Tuning a minibinder against a Paraclostridium acetyltransferase

The target, an acetyltransferase family protein from Paraclostridium (possibly just one domain): MLITDRLAIRNLTIDDLDILYEYRNNKECSKYQRWEDTSKIYIEYLIDKEKYKIFGVDTGNFAIVNKTSNVIVGDIFFSIKDKTITLGYTIAPKYQRKGYAFEILSEVLLYIDKSFQDYETVALVDPLNEPSIKLLEKLEFVREEYIEKLKSFLYVKV

The starting binder: MTAAEAREIRRELRQAYKAFKRVSKPSRRARELALRSLDGDSGELEQLEAALEAARFFVEELSQKSGPANPEVRRRFEEVIRHLQELIEEARQ

Predicted complex (target, then binder):
């Protein structure tokens, strides 16, 4: 389990459902995300599908939680395919601007450096998502290209 | 140079630099060069020359250290340098 000063990564659980539903349906939080279905029924299905996945092994979605309260503050997508790791993340609006994304992604990147030799680490970001672009640049990602099919910039970790 | 060739040389340099980071802590200058030389917004001759300068800088910085993996990391950079030199020569024609 990945742990930082304030946060941890764990599997999604049904106890996360109401909070996950709330922020995935928040207009500012969903603005640059590619969530096609944010109904409670689908989110419950997502939780059930993801609950036994192993972080760093399986492609899937995981909870970012406050390590003391165990309350979900966001989620992270981790995908492994063809020696490429794709990261995605969301921090719930009420927990934004506390440095949480930088804190957890810094630890994930250290884990990747240790565990996945010769892998590329990438993130896709909407060109209008300036906060995420600034975060990725602070984490030493650089812009590799624009992917028209996904209407997204591809950023690659240096 | 084609877009595919530009992506491949950036990938090669990026992977060599990551190998360098595993055996040493890059200097501030080395980190700055890496970020500038690996930005995908340019595929011009100037970008290739900056990448070559960066790769040579990394080799020099590595040479000031000793360790069991250093010869392999040096060999990766030497392959990248040779590839960059070929691309630069073609671009100058």
């Amino acid at each position: 389990m990945l742990i930082t000063d304030r946060l941890a990564i764990r599997n999604l659980t049904i106890d996360d459902l109401d909070i996950l539903y709330e922020y995935r349906n928040n207009k500012e939080c969903s603005k640059y995300q590619r969530w096609e279905d944010t109904s409670k029924i689908y989110i419950e299905y997502l939780i059930d599908k993801e609950k036994y996945k192993i972080f760093g092994v399986d492609t899937g979605n995981f909870a970012i939680v406050n390590k003391t309260s165990n309350v979900i503050v966001g989620d992270i997508f981790f995908s492994i395919k063809d020696k490429t790791i794709t990261l995605g993340y969301t921090i719930a609006p009420k927990y934004q601007r506390k440095g949480y994304a930088f804190e957890i992604l810094s630890e994930v990147l250290l884990y990747i450096d240790k565990s996945f030799q010769d892998y590329e680490t990438v993130a896709l970001v909407d060109p209008l998502n300036e906060p995420s672009i600034k975060l990725l640049e602070k984490l030493e990602f650089v812009r590799e290209e624009y992917i028209e099919k996904l209407k997204s910039f591809l950023y690659v970790k240096v | 140079m084609t877009a595919a060739e530009a992506r491949e040389i950036r990938r090669e340099l990026r992977q060599a630099y990551k190998a360098f980071k595993r055996v040493s802590k890059p200097s501030r200058r080395a980190r700055e060069l890496a970020l500038r030389s690996l930005d995908g917004d340019s595929g011009e001759l100037e970008q290739l020359e900056a990448a070559l300068e960066a790769a040579r800088f990394f080799v020099e910085e590595l040479s000031q250290k000793s360790g069991p993996a250093n010869p392999e990391v040096r060999r990766r950079f030497e392959e990248v340098i040779r590839h960059l030199q070929e691309l630069i020569e073609e671009a100058r024609q």

The site is a largely acidic stretch of strands and loops. Binder helix 1 runs past target Asp118, Glu120, Glu144 and Glu145, while helix 2 and the following loop meet Glu140, Val142 and Arg143. Both helices touch the target's terminal Val158. Throughout, residues numbered above 100 are the target's and the rest are the binder's.

Every structure and effect here comes from computation, with no experiment to confirm it. Each design is compared with the parent, meaning the best design so far.

The first design is K18R/D39T. Lys18 hydrogen-bonds to the Tyr119 and Lys157 backbones and rests on Val158, while Asp39 only grazes Val142 and Arg143. The pair is predicted to leave the binder about as potent as the parent, which stays. Arg18 keeps just the Tyr119 bond and Thr39 remains marginal, so those lost contacts seem affordable here.

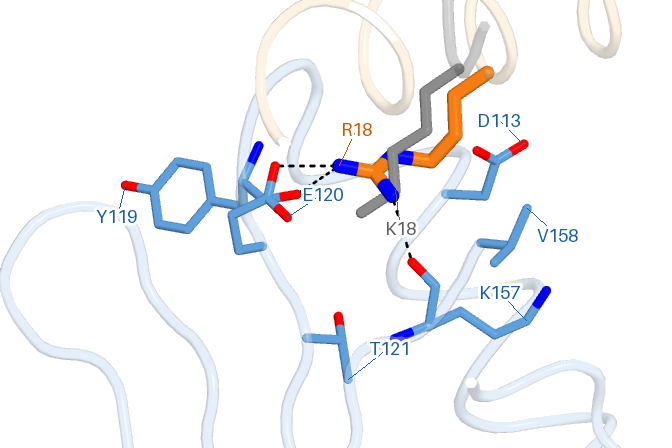
K18R near Tyr119, Lys157 and Val158, with the old side chain gray, the new one orange and target residues blue. In every panel, a dashed line is a polar contact in that particular model; some don't hold up in repeat predictions, and the text doesn't count them.

R11M/R22L replaces helix 1 arginines that lie against Glu120 and Gln117, respectively. In the model, this variant looks like a worse binder than the parent. Met11 still touches Glu120, Leu22 moves to Asp113, and Lys18 lets go of Lys157 and Val158. Shedding positive charge beside an acidic surface may be the cost.

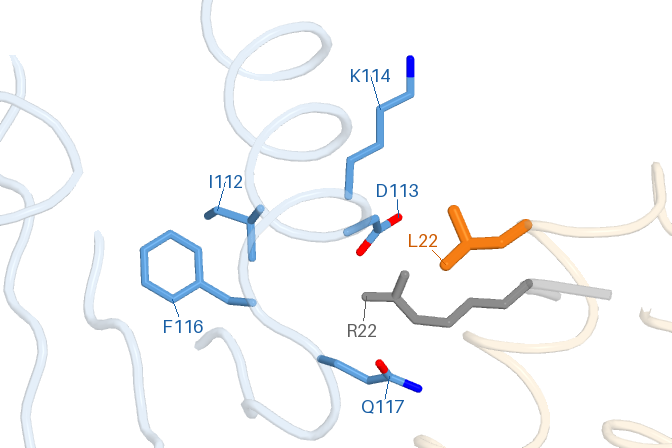
R22L beside Asp113 and Gln117.

D39T/D41E alters two loop aspartates at the fringe of Arg143. The computed call: binding is up, and this becomes the parent. Thr39 now hydrogen-bonds to the Arg143 backbone, and the longer Glu41 reaches that side chain for a salt bridge. Either could help, though Thr39 made no such bond alongside K18R.

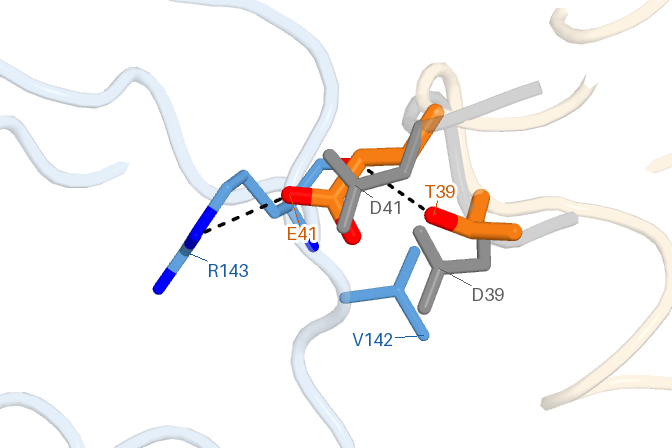
D39T/D41E with Val142 and Arg143.

Q15H/E41F changes that glutamate along with Gln15, which touches Asp118 and hydrogen-bonds to Glu120 and the Tyr119 backbone. Predicted affinity falls. His15 misses Tyr119, Phe41 finds no stable partner, and Arg11 leaves Glu120. Thr39 and Gly40 also lose their bonds to the Arg143 backbone, so both helix and loop probably sit less securely.

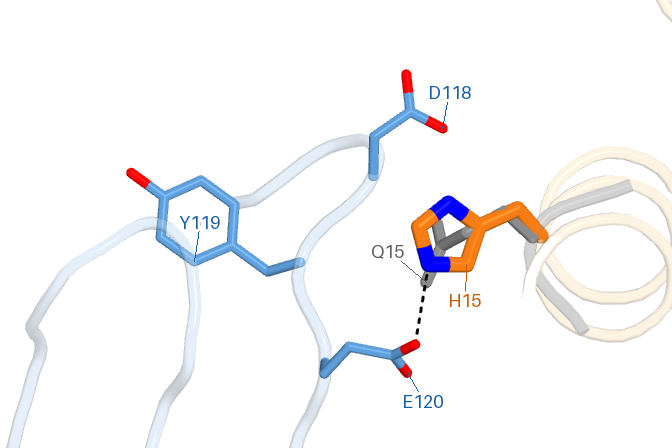
Q15H among Asp118, Tyr119 and Glu120.

In R7A/R22L/A34S/L35Y, Leu35 is the most engaged of the old residues, nestling against Glu140, Val142 and Val158. Arg22 touches Gln117, Arg7 brushes Glu144 and Glu145, and Ala34 skims Val158. With these substitutions in place, the binder is predicted to badly underperform the parent. Tyr35 retains only Val142, suggesting the ring fits poorly, although Leu22 again shifts to Asp113 and may contribute.

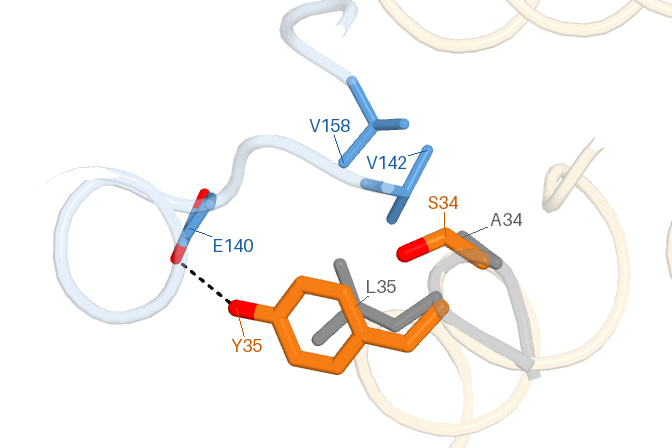
L35Y and A34S facing Glu140, Val142 and Val158.

R7K/R22Q/L35Y/T39D revisits three of those positions and removes Thr39, which bonds to the Arg143 backbone. My read of the prediction: probably a large loss in affinity. Lys7 gains a salt bridge to Glu145 and Gln22 bonds to the Asp113 backbone, but Tyr35 again holds only Val142. Asp39 loses the threonine's bond, and Arg11, Arg14 and Gln15 shed contacts. Tyr35 is a recurring suspect, though never tested alone.

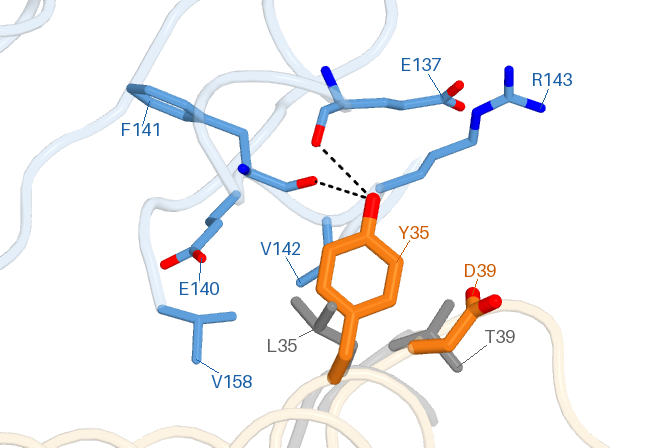
L35Y and T39D near Glu140, Val142, Arg143 and Val158.

K18E/L35I reverses the charge of the lysine that bonds to Tyr119 and Lys157, and reshapes the leucine against Val142 and Val158. It may render the binder far less potent, going by the model, which finds no reliable docking. Glutamate cannot donate lysine's hydrogen bonds and would face nearby Glu120, while beta-branched isoleucine may also fit differently.

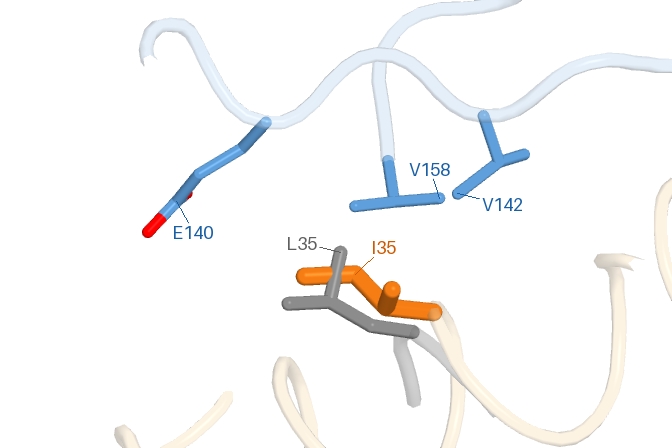
L35I beside Glu140, Val142 and Val158.

K21N/E41Y replaces Lys21, which bonds to the Val158 backbone despite neighboring Lys157, and the glutamate paired with Arg143. The variant looks like a much worse binder in the prediction. Neither new residue holds the target. Arg10 and Lys18 gain contacts, but Arg14 and Tyr17 leave Val158 and Leu35 leaves Val142. Lys21 may help pin the target's terminus, which would outweigh the nearby like charge.

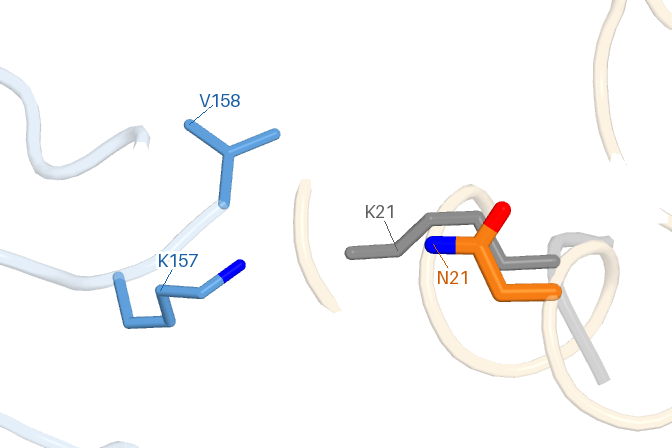
K21N near Lys157 and Val158.

E41D/A51M/N70V/R82A shortens the Arg143 partner and changes three residues in helices 3 and 4 that make no lasting target contact. Here the modelled call is that binding is up, so this is the new parent. None of the four new residues engages the target, and both the position 41 salt bridge and the Thr39 bond disappear. The contacts don't explain the gain; an effect on the binder's own fold is possible.

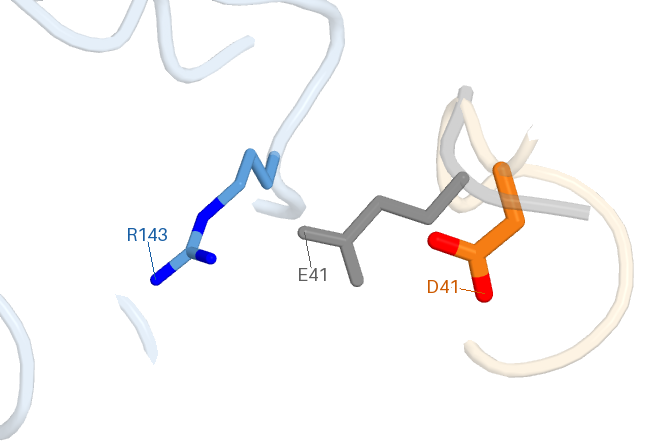
E41D beside Arg143.

In this parent, Arg7 pairs with Glu145, Gln15 meets Asp118 through Glu120, Arg31 pairs with Glu140, and Leu38 rests on Val158. R7H/Q15R/R31Y/L38W changes all four, and computed affinity drops sharply. His7 bonds to Glu144, but both salt bridges and the Gln15 hydrogen bonds go. Trp38 keeps Val158 while Leu35 loses it and Gly40 releases Arg143, perhaps because the bulky ring crowds helix 2.

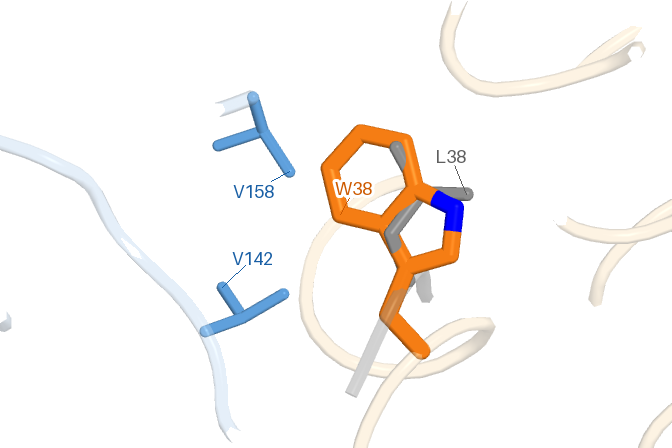
L38W next to Val142 and Val158.

R7M/R14L/R31S/A34S takes in Arg14, which bridges Glu120 and Glu144 and lies across Val156 and Val158. It also removes the arginines paired with Glu145 and Glu140, and the alanine skimming Val158. So modified, the binder is expected to fall far short of the parent. Leu14 touches Glu144 and Val156, but the pose shifts, bringing Gln15 and Lys18 to Glu144. Losing three arginines probably removes the charge pairing that aligns the binder.

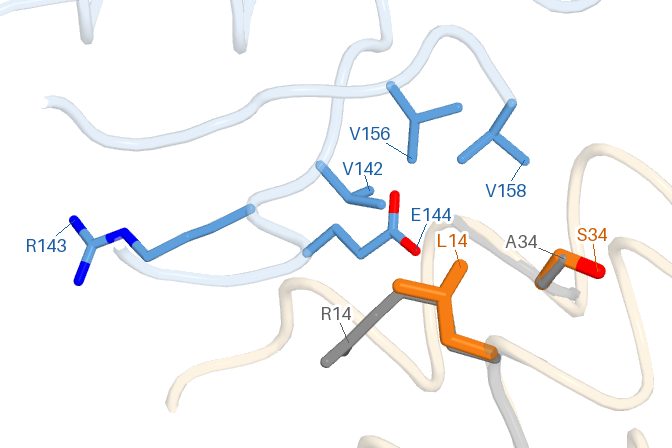
R14L and A34S near Glu144, Val156 and Val158, with the old binder laid onto the new pose.

R11N/R14V/R22H/G40L changes Arg14, the arginines on Glu120 and Gln117, and Gly40, whose backbone bonds to that of Arg143. I read the prediction as a steep loss in affinity. No convincing complex emerges. Valine has neither the reach nor the charge of Arg14, and leucine may strain a loop shaped around glycine.

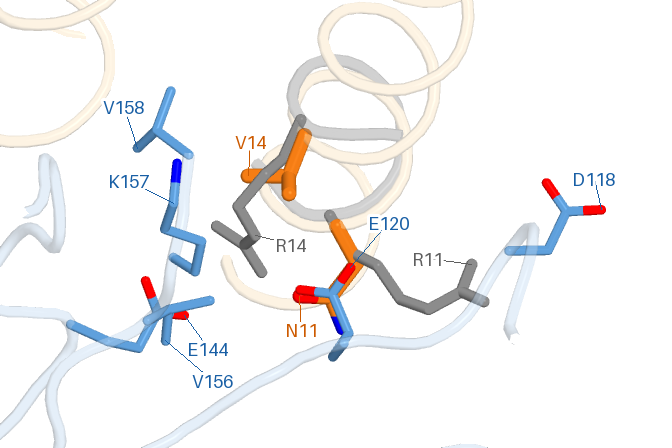
R14V and R11N near Glu120, Glu144 and Val156, with the variant laid onto the parent's pose.

R11A/R14Y/Q15V/L35E replaces three residues that converge on Glu120, plus the leucine on Val142 and Val158. This is predicted to make the binder much less potent, and its placement becomes uncertain. Likely problems are that Glu120 loses polar partners and that Glu35 would put an acid between the valines and Glu140.

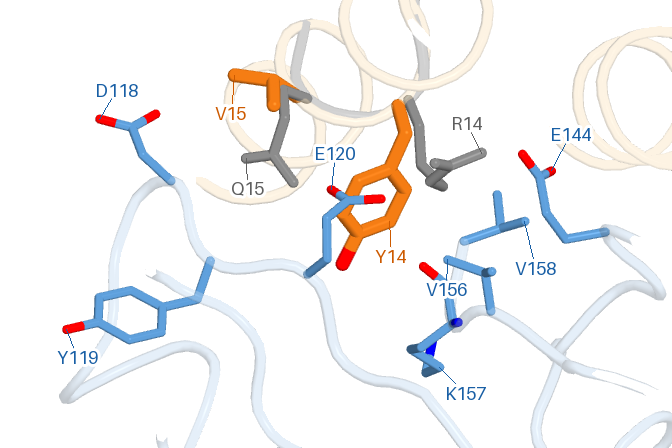
R14Y and Q15V near Asp118, Glu120 and Glu144, with the variant laid onto the parent's pose.

R10N/R14I/Y17A/L38K removes both arginines paired with Glu144, along with Tyr17 and Leu38, which flank Val158. The modelled variant looks far weaker than the parent and has no well-defined binding mode. Presumably Glu144 is left without a countercharge while Val158 loses hydrophobic cover.

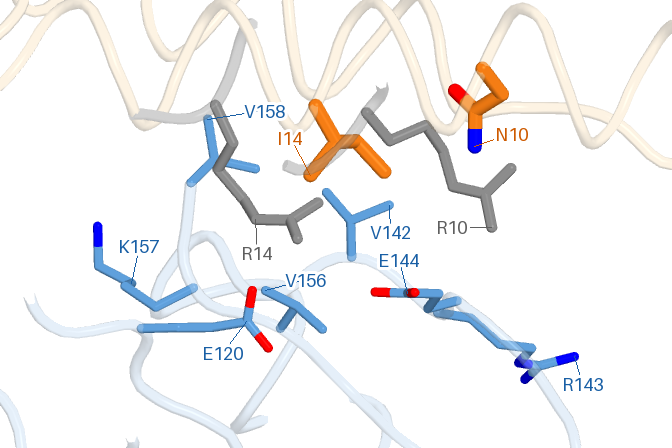
R14I and R10N around Glu120, Glu144 and Val156.

R11Q/Y17F/K18E/R31Q changes the arginines at Glu120 and Glu140, the tyrosine on Val158, and Lys18, which in this parent also forms a salt bridge with Glu120. The call from the model: binding is way down. As with the earlier K18E design, the binder cannot be placed reliably. Charge repulsion is plausible, and the mild Y17F change can't be judged separately.

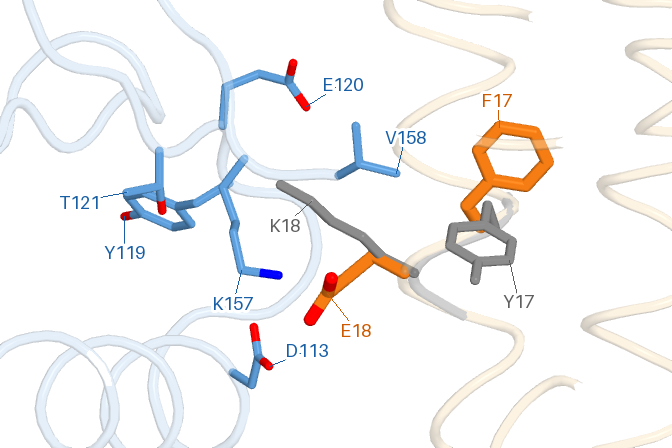
K18E and Y17F near Glu120, Lys157 and Val158, with the variant laid onto the parent's pose.

R11H/K18Y/K21A/L38F alters the arginine on Glu120 and three residues contacting Val158. Predicted affinity plunges, with no trustworthy arrangement to inspect. Removing both lysines probably strips the target's terminal backbone of hydrogen-bond donors, and the added rings may crowd it.

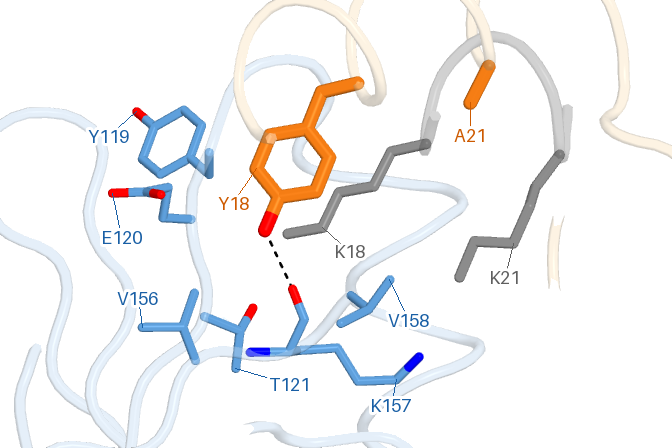
K18Y and K21A near Tyr119, Lys157 and Val158.

R10K/R76N changes the arginines salt-bridged to Glu144 and, from helix 4, Asp118. With these in place, the binder underperforms the parent in the model. Lys10 preserves its bridge, but Asn76 makes no lasting contact and Arg14 slips off Val158. The missing Asp118 pairing is the likelier cause.

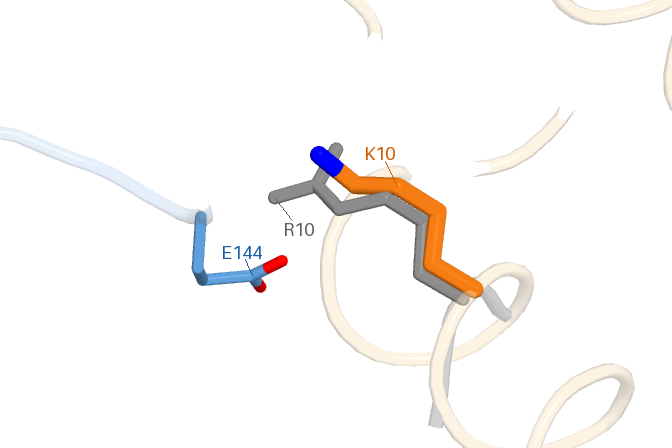
R10K with Glu144.

K18S/R22K/A34S/T39Q replaces the lysine spanning Tyr119, Glu120, Lys157 and Val158, the arginine on Gln117, and two marginal contacts near Val158 and Val142. My read of the model: probably a loss in affinity. Gln39 settles on Val142, but Ser18 holds nothing, Lys22 and Ser34 only graze the target, and Arg14 and Gln15 lose contacts. Serine is probably too short to stand in for Lys18.

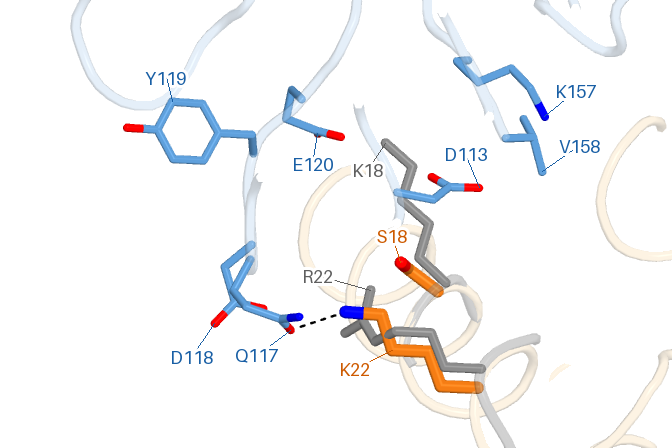
K18S and R22K near Gln117, Tyr119, Glu120 and Lys157.

The best design overall is the E41D/A51M/N70V/R82A variant, which carries D39T/A51M/N70V/R82A relative to the start. It has a confidently modelled interface and is predicted to bind far better than the starting binder.

Its sequence: MTAAEAREIRRELRQAYKAFKRVSKPSRRARELALRSLTGDSGELEQLEAMLEAARFFVEELSQKSGPAVPEVRRRFEEVIAHLQELIEEARQ

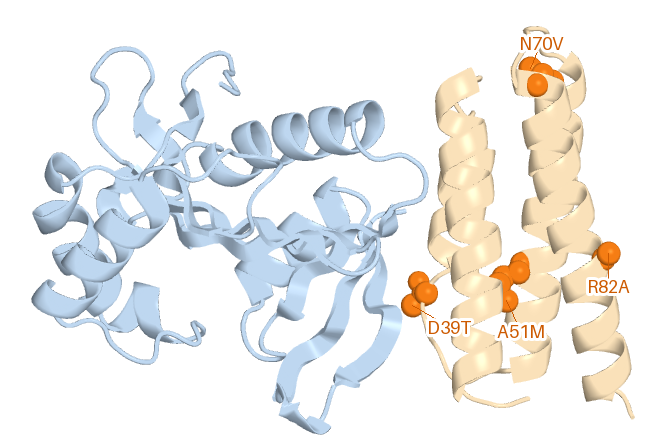
The whole final complex, with the target pale blue, the binder pale orange and side chains that differ from the start as orange spheres.

The predictions favor long, positively charged side chains facing this target's acids: binder Arg7 at Glu145, Arg10 at Glu144, Arg31 at Glu140, Arg76 at Asp118, and Arg14 between Glu120 and Glu144. Lysine can make the same bridge at 7 or 10, and arginine appears tolerable at 18. The exposed target backbone is served by hydrogen bonds from Gln15, Lys18, Lys21 and Gly40. Around Val142 and Val158, the models favor leucines at 35 and 38, with Tyr17 alongside.

They disfavor uncharged replacements for Arg14, acids at 18 or 35, bulky rings at 35, 38 or 41, and stripping positive charge from helix 1. A salt bridge to Arg143 appears optional. Since every design combines substitutions, these preferences are inferences, and the best design's predicted gain comes with nearly the same contacts as the start.